The target is the CarD-like/TRCF RNAP-interacting domain-containing protein from Candidatus Shapirobacteria.

Target sequence: MTNFKVGDYIVDFENIYLIYDEKDGFFFYHHLEGDKATSTSSLPVTNMIKSGFRHLINTQNIKEFFAELNKVLPDDSVFENKLIKESLYLNDPIKNALTLKFLYKNKKELGEKFLKSNQEIINNITNHLAKEISFVHKKPIATIQKQITDILSKK

Starting minibinder sequence: MDEEARERLKELLREFVRRNLTRIRLLLLAAVPDVDSDLDDEELAREIVENEEILEFLRERFIAMAEGAEGFGEEVELSFEEFREMFFEVMR

Computed backbone of the complex, before any changes:
């Protein structure tokens, strides 16, 4: 059961928002770009989940994300493109970690034949997760990006 | 739906697309591995309108957003085919 309230930080893919008011059955929220609120929007309280919002990743979720990232994939594991699609549709941190591991394994196997489209997917998933974790831990995005890529690059 | 309401929905859809463009591009890249990653907006629109899974995902989220917009105090009814037409119009 997911309950949203004024003061919650919420996420829709690469965008972080703050719910700053509730009035007449509507939540009012604004996009956060660094320290600035850049745009404002409203949505019926009942439409928050079906619009694709989730709560900002919390400390426990971050621990689980890094734990998953550090698990070694079995040598016989098979890359399936549907895993990528599920990650993009759901934007779940654990599924994103798994997708990144498969893409890095595929990248190592293919070398120069690794698809540019899959590299773009790696870059984007890494970047928006790093942005989210950076927001929670109050560390530079580049620090979190390096932490993620160092883990994925290990043999 | 009258012409004024349709134009208001198209304004909302333009904003929805701008907010979601990165996700839309990545979903296409995942669905069609051979597609060129350097597609411009019109080429992207042509590929997306032929992908019913992606379009339905976008339609559902757009309707949820539109139902909260000023001037739409009632349920928004937008069929799959109506959404497809509007999406292509907005993207080109």
């Amino acid at each position: 059961m997911t309950n949203f309230k004024v003061g919650d930080y919420i996420v829709d893919f690469e965008n972080i928002y703050l719910i700053y008011d509730e009035k007449d059955g509507f939540f009012f929220y604004h996009h956060l770009e660094g320290d600035k609120a850049t745009s404002t929007s409203s949505l019926p309280v009942t439409n928050m989940i079906k619009s694709g919002f989730r709560h900002l990743i919390n400390t426990q979720n971050i621990k689980e994300f890094f734990a998953e990232l550090n698990k070694v994939l079995p040598d016989d594991s098979v890359f399936e493109n549907k895993l990528i699609k599920e990650s993009l549709y759901l934007n779940d941190p654990i599924k994103n970690a798994l997708t990144l591991k498969f893409l890095y394994k595929n990248k190592k196997e293919l070398g120069e034949k690794f698809l540019k489209s899959n590299q773009e997917i790696i870059n984007n998933i890494t970047n928006h997760l790093a942005k989210e974790i950076s927001f929670v831990h109050k560390k530079p995005i580049a620090t979190i990006q390096k932490q993620i890529t160092d883990i994925l690059s290990k043999k | 739906m009258d012409e004024e309401a349709r134009e208001r929905l198209k304004e909302l859809l333009r904003e929805f697309v701008r907010r979601n463009l990165t996700r839309i591009r990545l979903l296409l890249l995942a669905a069609v591995p051979d597609v060129d990653s350097d597609l411009d907006d019109e080429e992207l629109a042509r590929e997306i309108v032929e992908n019913e899974e992606i379009l339905e995902f976008l339609r559902e989220r757009f309707i949820a957003m539109a139902e909260g917009a000023e001037g739409f105090g009632e349920e928004v009814e937008l069929s799959f085919e109506e959404f497809r037409e509007m999406f292509f119009e907005v993207m080109r």

Nothing here was measured in a lab: both the structures and the effects of the mutations are computational predictions.

We begin with R25P/A31P in the binder's first helix, using the starting design as the reference. Arg25 has no steady contact with the target, and Ala31 only grazes target Lys85. Predicted affinity decreases sharply. Pro31 packs against Lys85, but binder Arg23 loses its salt bridge to target Asp12. Proline cannot donate a backbone hydrogen bond, so two of them probably distort this binding helix.

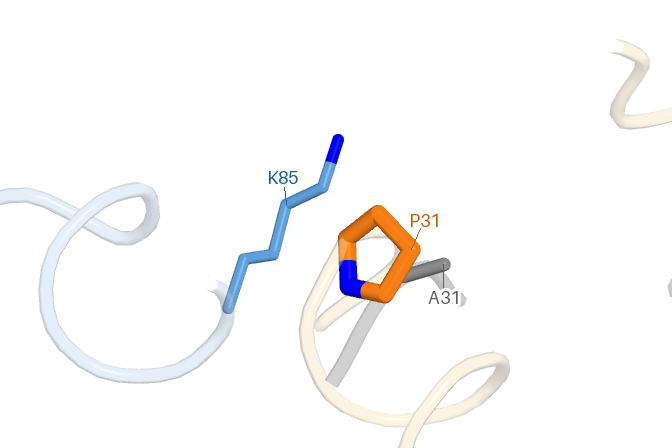
A31P beside target Lys85, with the old side chain gray, the new one orange and target residues blue. The close-ups each come from a single predicted structure, whose polar contacts are dashed; the text goes by what most predictions agree on, which may be fewer bonds.

A30V/A64V enlarges two binder alanines. Ala30, in helix 1, packs on target Ile84 and hydrogen-bonds through its backbone to Asn81. Ala64, in helix 3, makes a backbone hydrogen bond to target Asn47 and rests on Lys50 and Ser51. Predicted affinity is essentially unchanged. Both valines pack against those same neighbors, with Val30 also reaching Lys85, but both backbone bonds disappear. The extra packing may simply offset that loss.

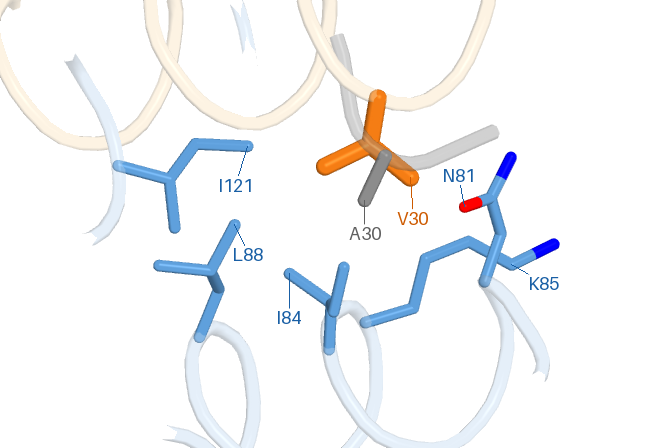
A30V with target Asn81, Ile84, Lys85, Leu88 and Ile121.

E67Q/G68S alters the end of helix 3, where Glu67 hydrogen-bonds to target Asn47 and the loop residue Gly68 lies lightly against target Phe26, Ser42 and Pro44. The pair is expected to hurt. Gln67 keeps its bond, while Ser68 bonds to the Ser42 backbone and packs on Leu43 and Pro44, so the contacts do not explain the decline. Perhaps the loop needs glycine's backbone freedom, or the lost charge matters.

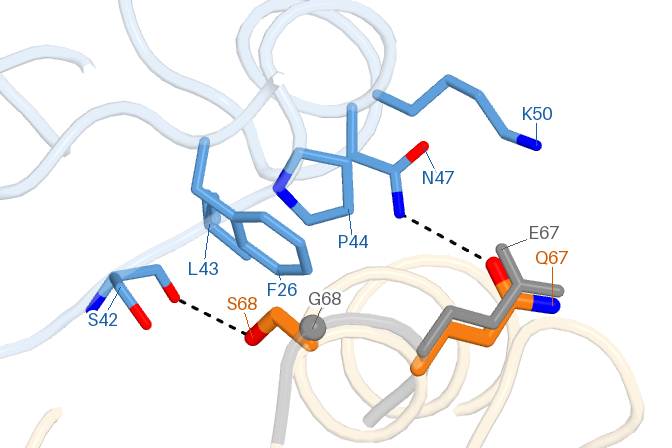
E67Q/G68S near target Ser42, Leu43, Pro44 and Asn47.

In P33Y/I54L, both original residues are at the fringe of the interface: Pro33, in the loop after helix 1, brushes target Asn81, Leu115 and Ser117, and Ile54, in helix 3, brushes Tyr89. Predicted affinity is lower. Tyr33 packs on Asn81, and Leu54 stays as peripheral as the isoleucine. Losing proline's rigidity could cost more than the ring adds, though either mutation may be responsible.

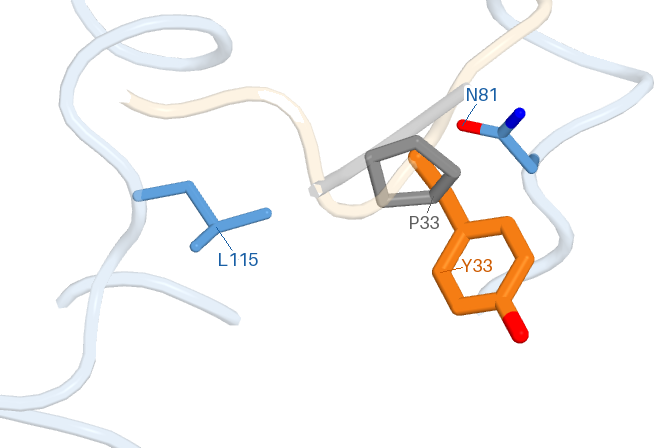
P33Y with target Asn81 and Leu115.

I54V/R61H trims that same isoleucine and replaces Arg61, which packs on target Ser51 from helix 3. Predicted affinity decreases. Val54 still just skims Tyr89, and His61 makes only glancing contact with target Lys50, Ser51 and Gly52. Binder Arg23 also loses its links to target Asp12 and the Tyr89 backbone. Histidine plausibly lacks the reach of arginine, but a contribution from position 54 cannot be excluded.

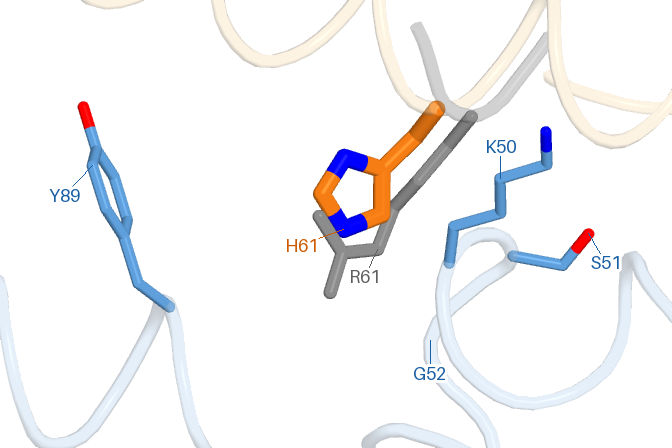
R61H with target Lys50, Ser51, Gly52 and Tyr89.

T22Y/R61E reverses the charge at that Ser51 contact and puts a large ring in place of helix 1's Thr22, which lightly touches target Phe13, Glu14 and Asn124. Here predicted affinity is much lower. Tyr22 packs on target Glu14 and His128 and makes a backbone hydrogen bond to Glu14, but Glu61 hardly reaches Lys50 and Ser51. Losing the arginine is again a suspect, and the tyrosine may crowd helix 1, since binder Leu26 slips off target Glu120.

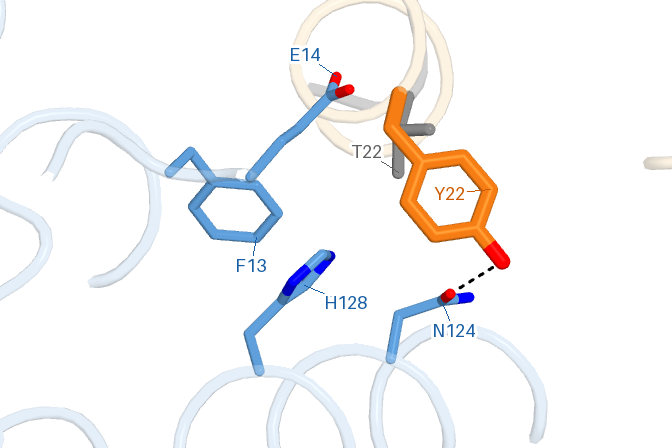
T22Y with target Phe13, Glu14, Asn124 and His128.

A30L/G68S revisits binder Ala30, on target Asn81 and Ile84, and Gly68, near target Pro44. This combination is expected to hurt. Leu30 packs on Asn81, Ile84 and Lys85 without the backbone hydrogen bond, Ser68 packs on Pro44, and binder Arg61 comes off Ser51. Both designs containing G68S fall below the reference, which casts suspicion on the serine, although leucine may also be too large here.

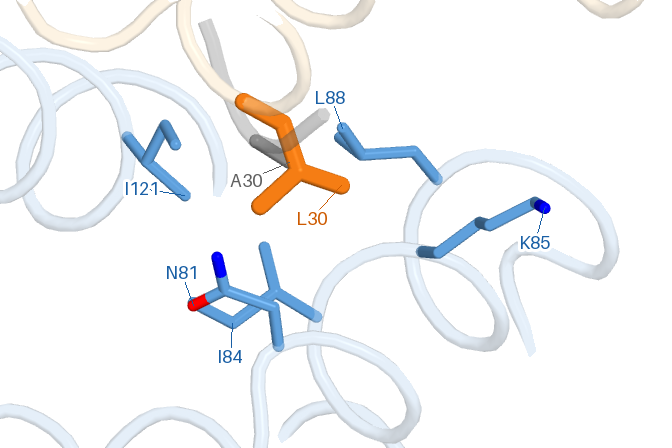
A30L among target Asn81, Ile84, Lys85, Leu88 and Ile121.

R23L/V32N replaces a well-connected residue of helix 1. Arg23 forms a salt bridge with target Asp12, packs on Phe13 and hydrogen-bonds to the backbone of Leu88 and Tyr89, whereas the loop residue Val32 has no lasting contact. Predicted affinity increases, and this design becomes the reference. Leu23 packs on Phe13 and Leu88, binder Arg19 takes over the Asp12 salt bridge, and Thr22 gains a hydrogen bond to target Glu14 and packing on Asn124. Leucine likely suits this hydrophobic patch better than a charged group, especially with another arginine available for Asp12. Asn32 stays off the target, though it could act through the loop.

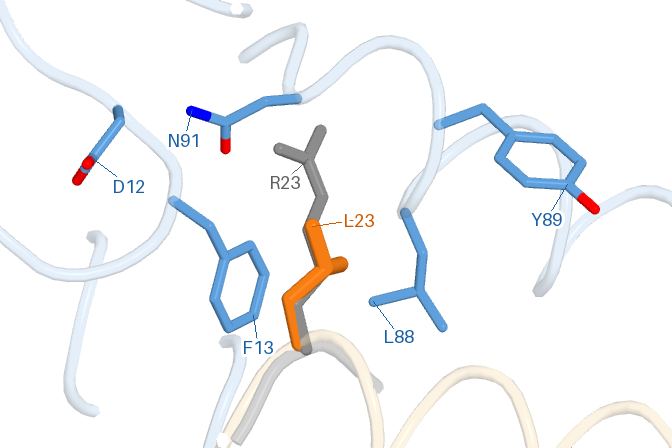
R23L with target Asp12, Phe13, Leu88 and Tyr89.

On that background, L21Y/L29F changes two leucines in helix 1. Leu21 makes no steady contact, and Leu29 lies on target Ser117 and Glu120. Predicted affinity is higher, so both mutations are carried into the new reference. Phe29 keeps those contacts and extends to target Ile121, while Tyr21 only brushes Glu14. The broader ring covering more of the target helix is the likelier explanation, although the two are not tested separately.

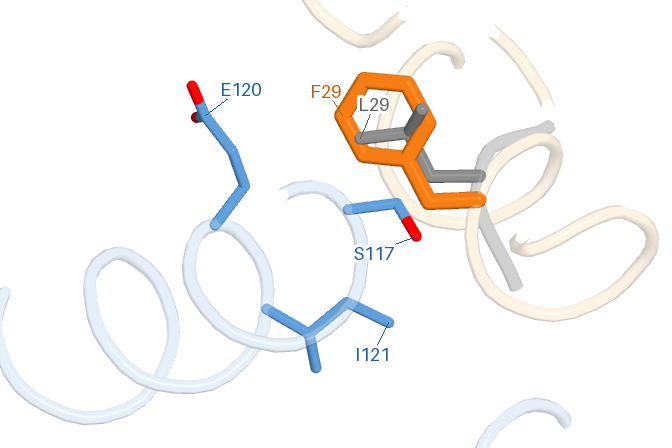
L29F against target Ser117, Glu120 and Ile121.

F57H/R61F returns to helix 3. Phe57 packs on target Tyr89, and in the current reference Arg61 packs on Ser51 and Gly52 and hydrogen-bonds to the Tyr89 backbone. The mutations are expected to hurt. His57 still packs on Tyr89, but Phe61 only skims Lys50 and Tyr89, and its ring cannot supply the hydrogen bond. With histidine, glutamate and phenylalanine all accompanying a decline, position 61 seems to want arginine's long, polar side chain, though a second mutation is always present.

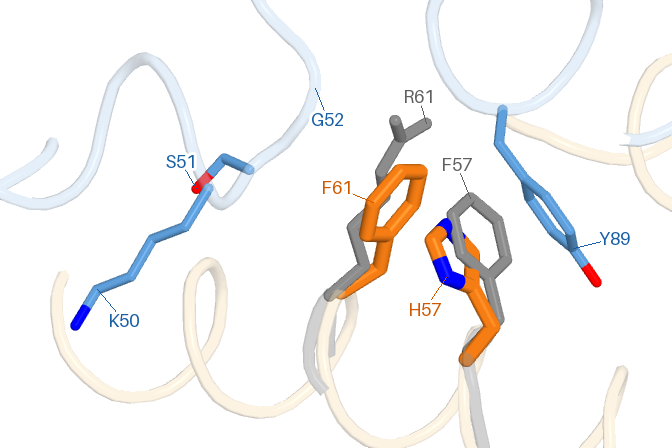
F57H/R61F with target Lys50, Ser51, Gly52 and Tyr89.

Next comes M65W/F72K. Met65, in helix 3, lightly touches target Leu43 and Ser51, and the loop residue Phe72 has no steady contact. Predicted affinity holds level. Trp65 makes a backbone hydrogen bond to Ser51, and Lys72 grazes target Phe26. Meanwhile binder Arg19 leaves target Asp12, Tyr17 and Tyr29 for Ser41, so gains and losses may cancel.

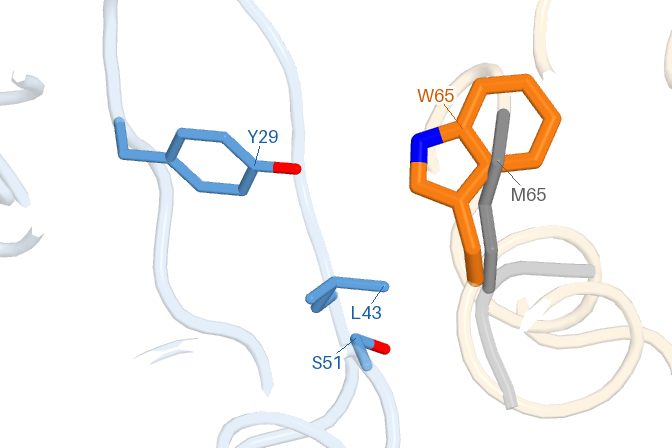
M65W, from the M65W/F72K design, with target Tyr29, Leu43 and Ser51.

D41A/M65W pairs the same replacement of Met65 with a mutation at Asp41, in helix 2, which does not engage the target. There is no appreciable change in predicted affinity. Ala41 makes no contact either, Trp65 again bonds to target Ser51, and Arg19 makes the same switch. That repetition points to the tryptophan as what displaces the arginine.

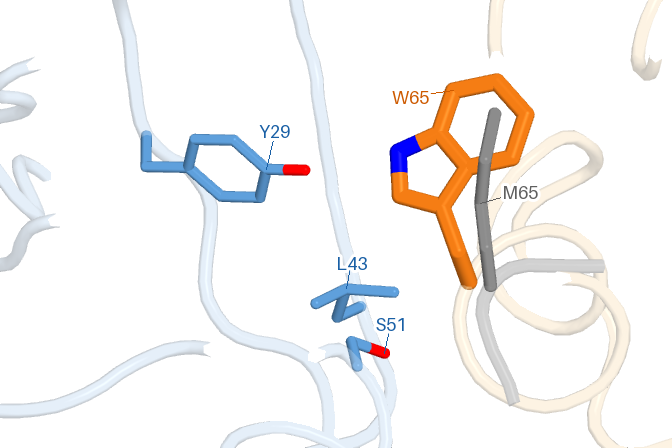
M65W, from the D41A/M65W design, with target Tyr29, Leu43 and Ser51.

M65W/M86L combines the tryptophan with a conservative swap in helix 4, where Met86 has no steady target contact. Predicted affinity is comparable to the reference. Leu86 stays out of the interface, and the Trp65 bond and Arg19 rearrangement recur. The large ring appears to be accommodated without net benefit.

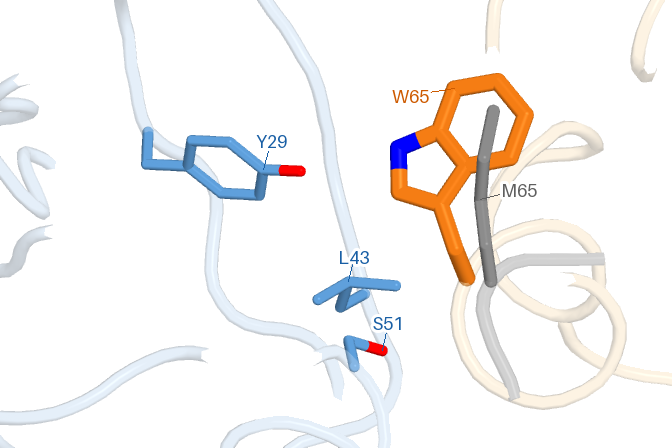
M65W, from the M65W/M86L design, with target Tyr29, Leu43 and Ser51.

R25L/A31K acts on helix 1, where Arg25 now forms a salt bridge with target Glu120 and Ala31 has no lasting contact. Predicted affinity decreases steeply. The binder shifts on the target: Leu25 packs on Glu120 and Ile121, Leu26 leaves Glu120 and picks up Ile125, and Phe29 reaches Leu103. Lys31 makes no steady contact. A hydrophobic side chain at 25 may draw the helix into a poorer position, or Lys31 may be unwelcome near target Lys85.

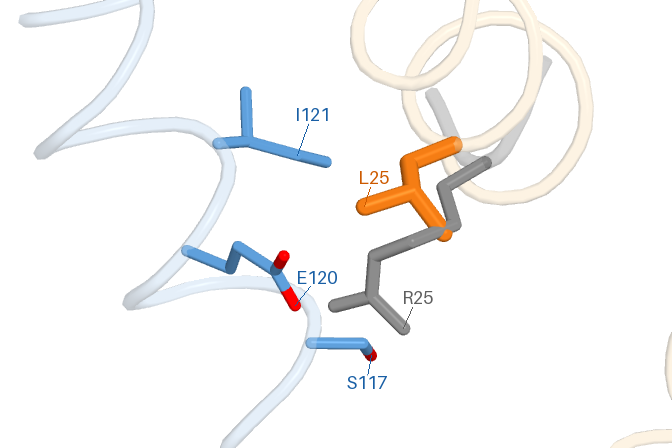
R25L with target Ser117, Glu120 and Ile121, the old binder laid onto the new pose.

E53K/M65W adds a charge reversal in helix 3 to the replacement of Met65. Glu53 forms a salt bridge with target Lys85 and a hydrogen bond to Tyr89. The design is expected neither to help nor to hurt. Lys53 loses both interactions and only brushes Tyr89, while Trp65 bonds to Ser51 as before and Arg19 loses target Asp12 and Tyr29. Since the other Trp65 designs are also level, Glu53 probably contributes little, as is common for exposed salt bridges.

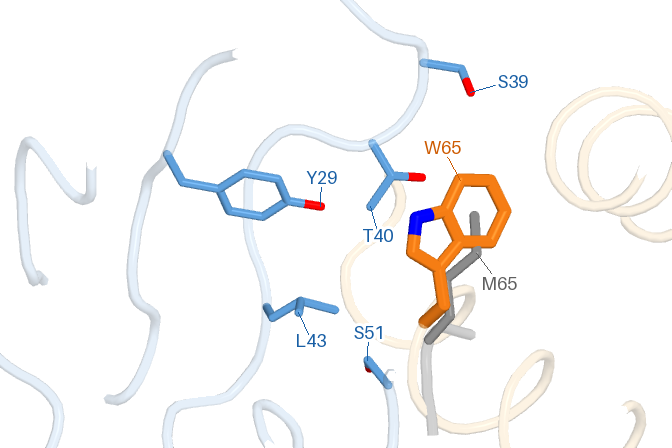
M65W, from the E53K/M65W design, with target Tyr29, Ser39, Thr40, Leu43 and Ser51.

E11A/R25K changes Glu11, a helix 1 residue with no steady contact, and Arg25, the partner of target Glu120. Predicted affinity stays about where it was. Neither new residue holds on to the target, so that salt bridge looks dispensable. Its loss alone is therefore unlikely to explain the steep decline with R25L/A31K.

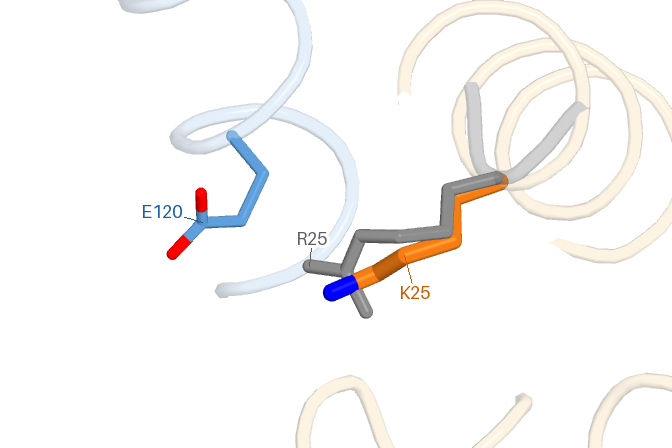
R25K near target Glu120.

E15L/M65A replaces Glu15, which does not engage the target from its place in helix 1, and shrinks Met65 beside target Leu43 and Ser51. Predicted affinity is again similar to the reference. Leu15 makes no contact, and Ala65 touches the same residues just as lightly. Binder Arg19 loses its bonds to target Tyr17 and Tyr29, while Asp38 gains a salt bridge to target Lys116. Side-chain size at 65 seems to matter little.

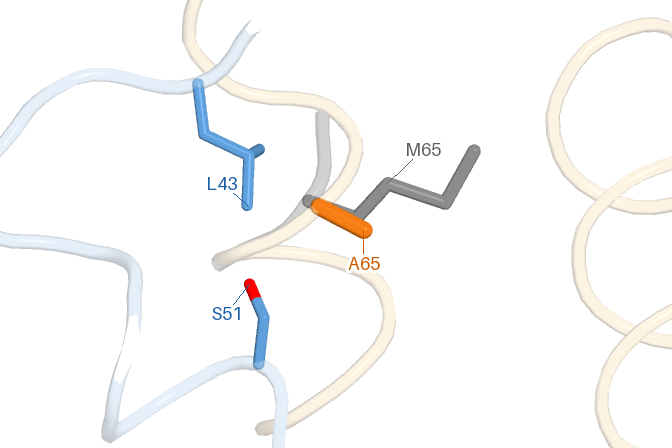
M65A with target Leu43 and Ser51.

The best design overall is thus L21Y/R23L/L29F/V32N, with a confidently modelled interface and a predicted affinity far higher than at the start.

Final sequence: MDEEARERLKELLREFVRRNYTLIRLLLFAANPDVDSDLDDEELAREIVENEEILEFLRERFIAMAEGAEGFGEEVELSFEEFREMFFEVMR

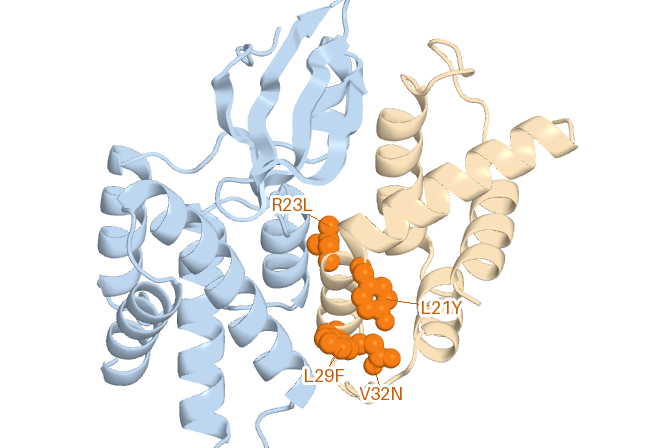
The final complex, with the target pale blue, the binder pale orange and the side chains that differ from the start as orange spheres.

For this target, the predictions favor a hydrophobic face on binder helix 1: Leu23, Leu26 and Leu27 over target Phe13, Leu88, Tyr89 and Ile121, an aromatic Phe29 along Ser117, Glu120 and Ile121, and a small residue at 30 against Ile84. Polar residues line the edge, with Arg19 at target Asp12, Tyr17 and Tyr29, and Thr22 at Glu14, although Arg19 can change partners at no apparent cost. On helix 3, they favor keeping Phe57 on target Tyr89, the long Arg61 between Ser51 and the Tyr89 backbone, and a small residue at 64 beside Asn47, which Glu67 also binds. Position 65 accepts small and large side chains, and the salt bridges from 25 and 53 appear optional.

The predictions disfavor prolines in helix 1, leucine at 25 with lysine at 31, and replacing Arg61 or Gly68. Tyrosine at 22 or 33, leucine at 30 and changes to Ile54 also deserve caution. Because the mutations all come in pairs, these single-position assignments remain inferences, but several designs show that adding contacts need not raise predicted affinity.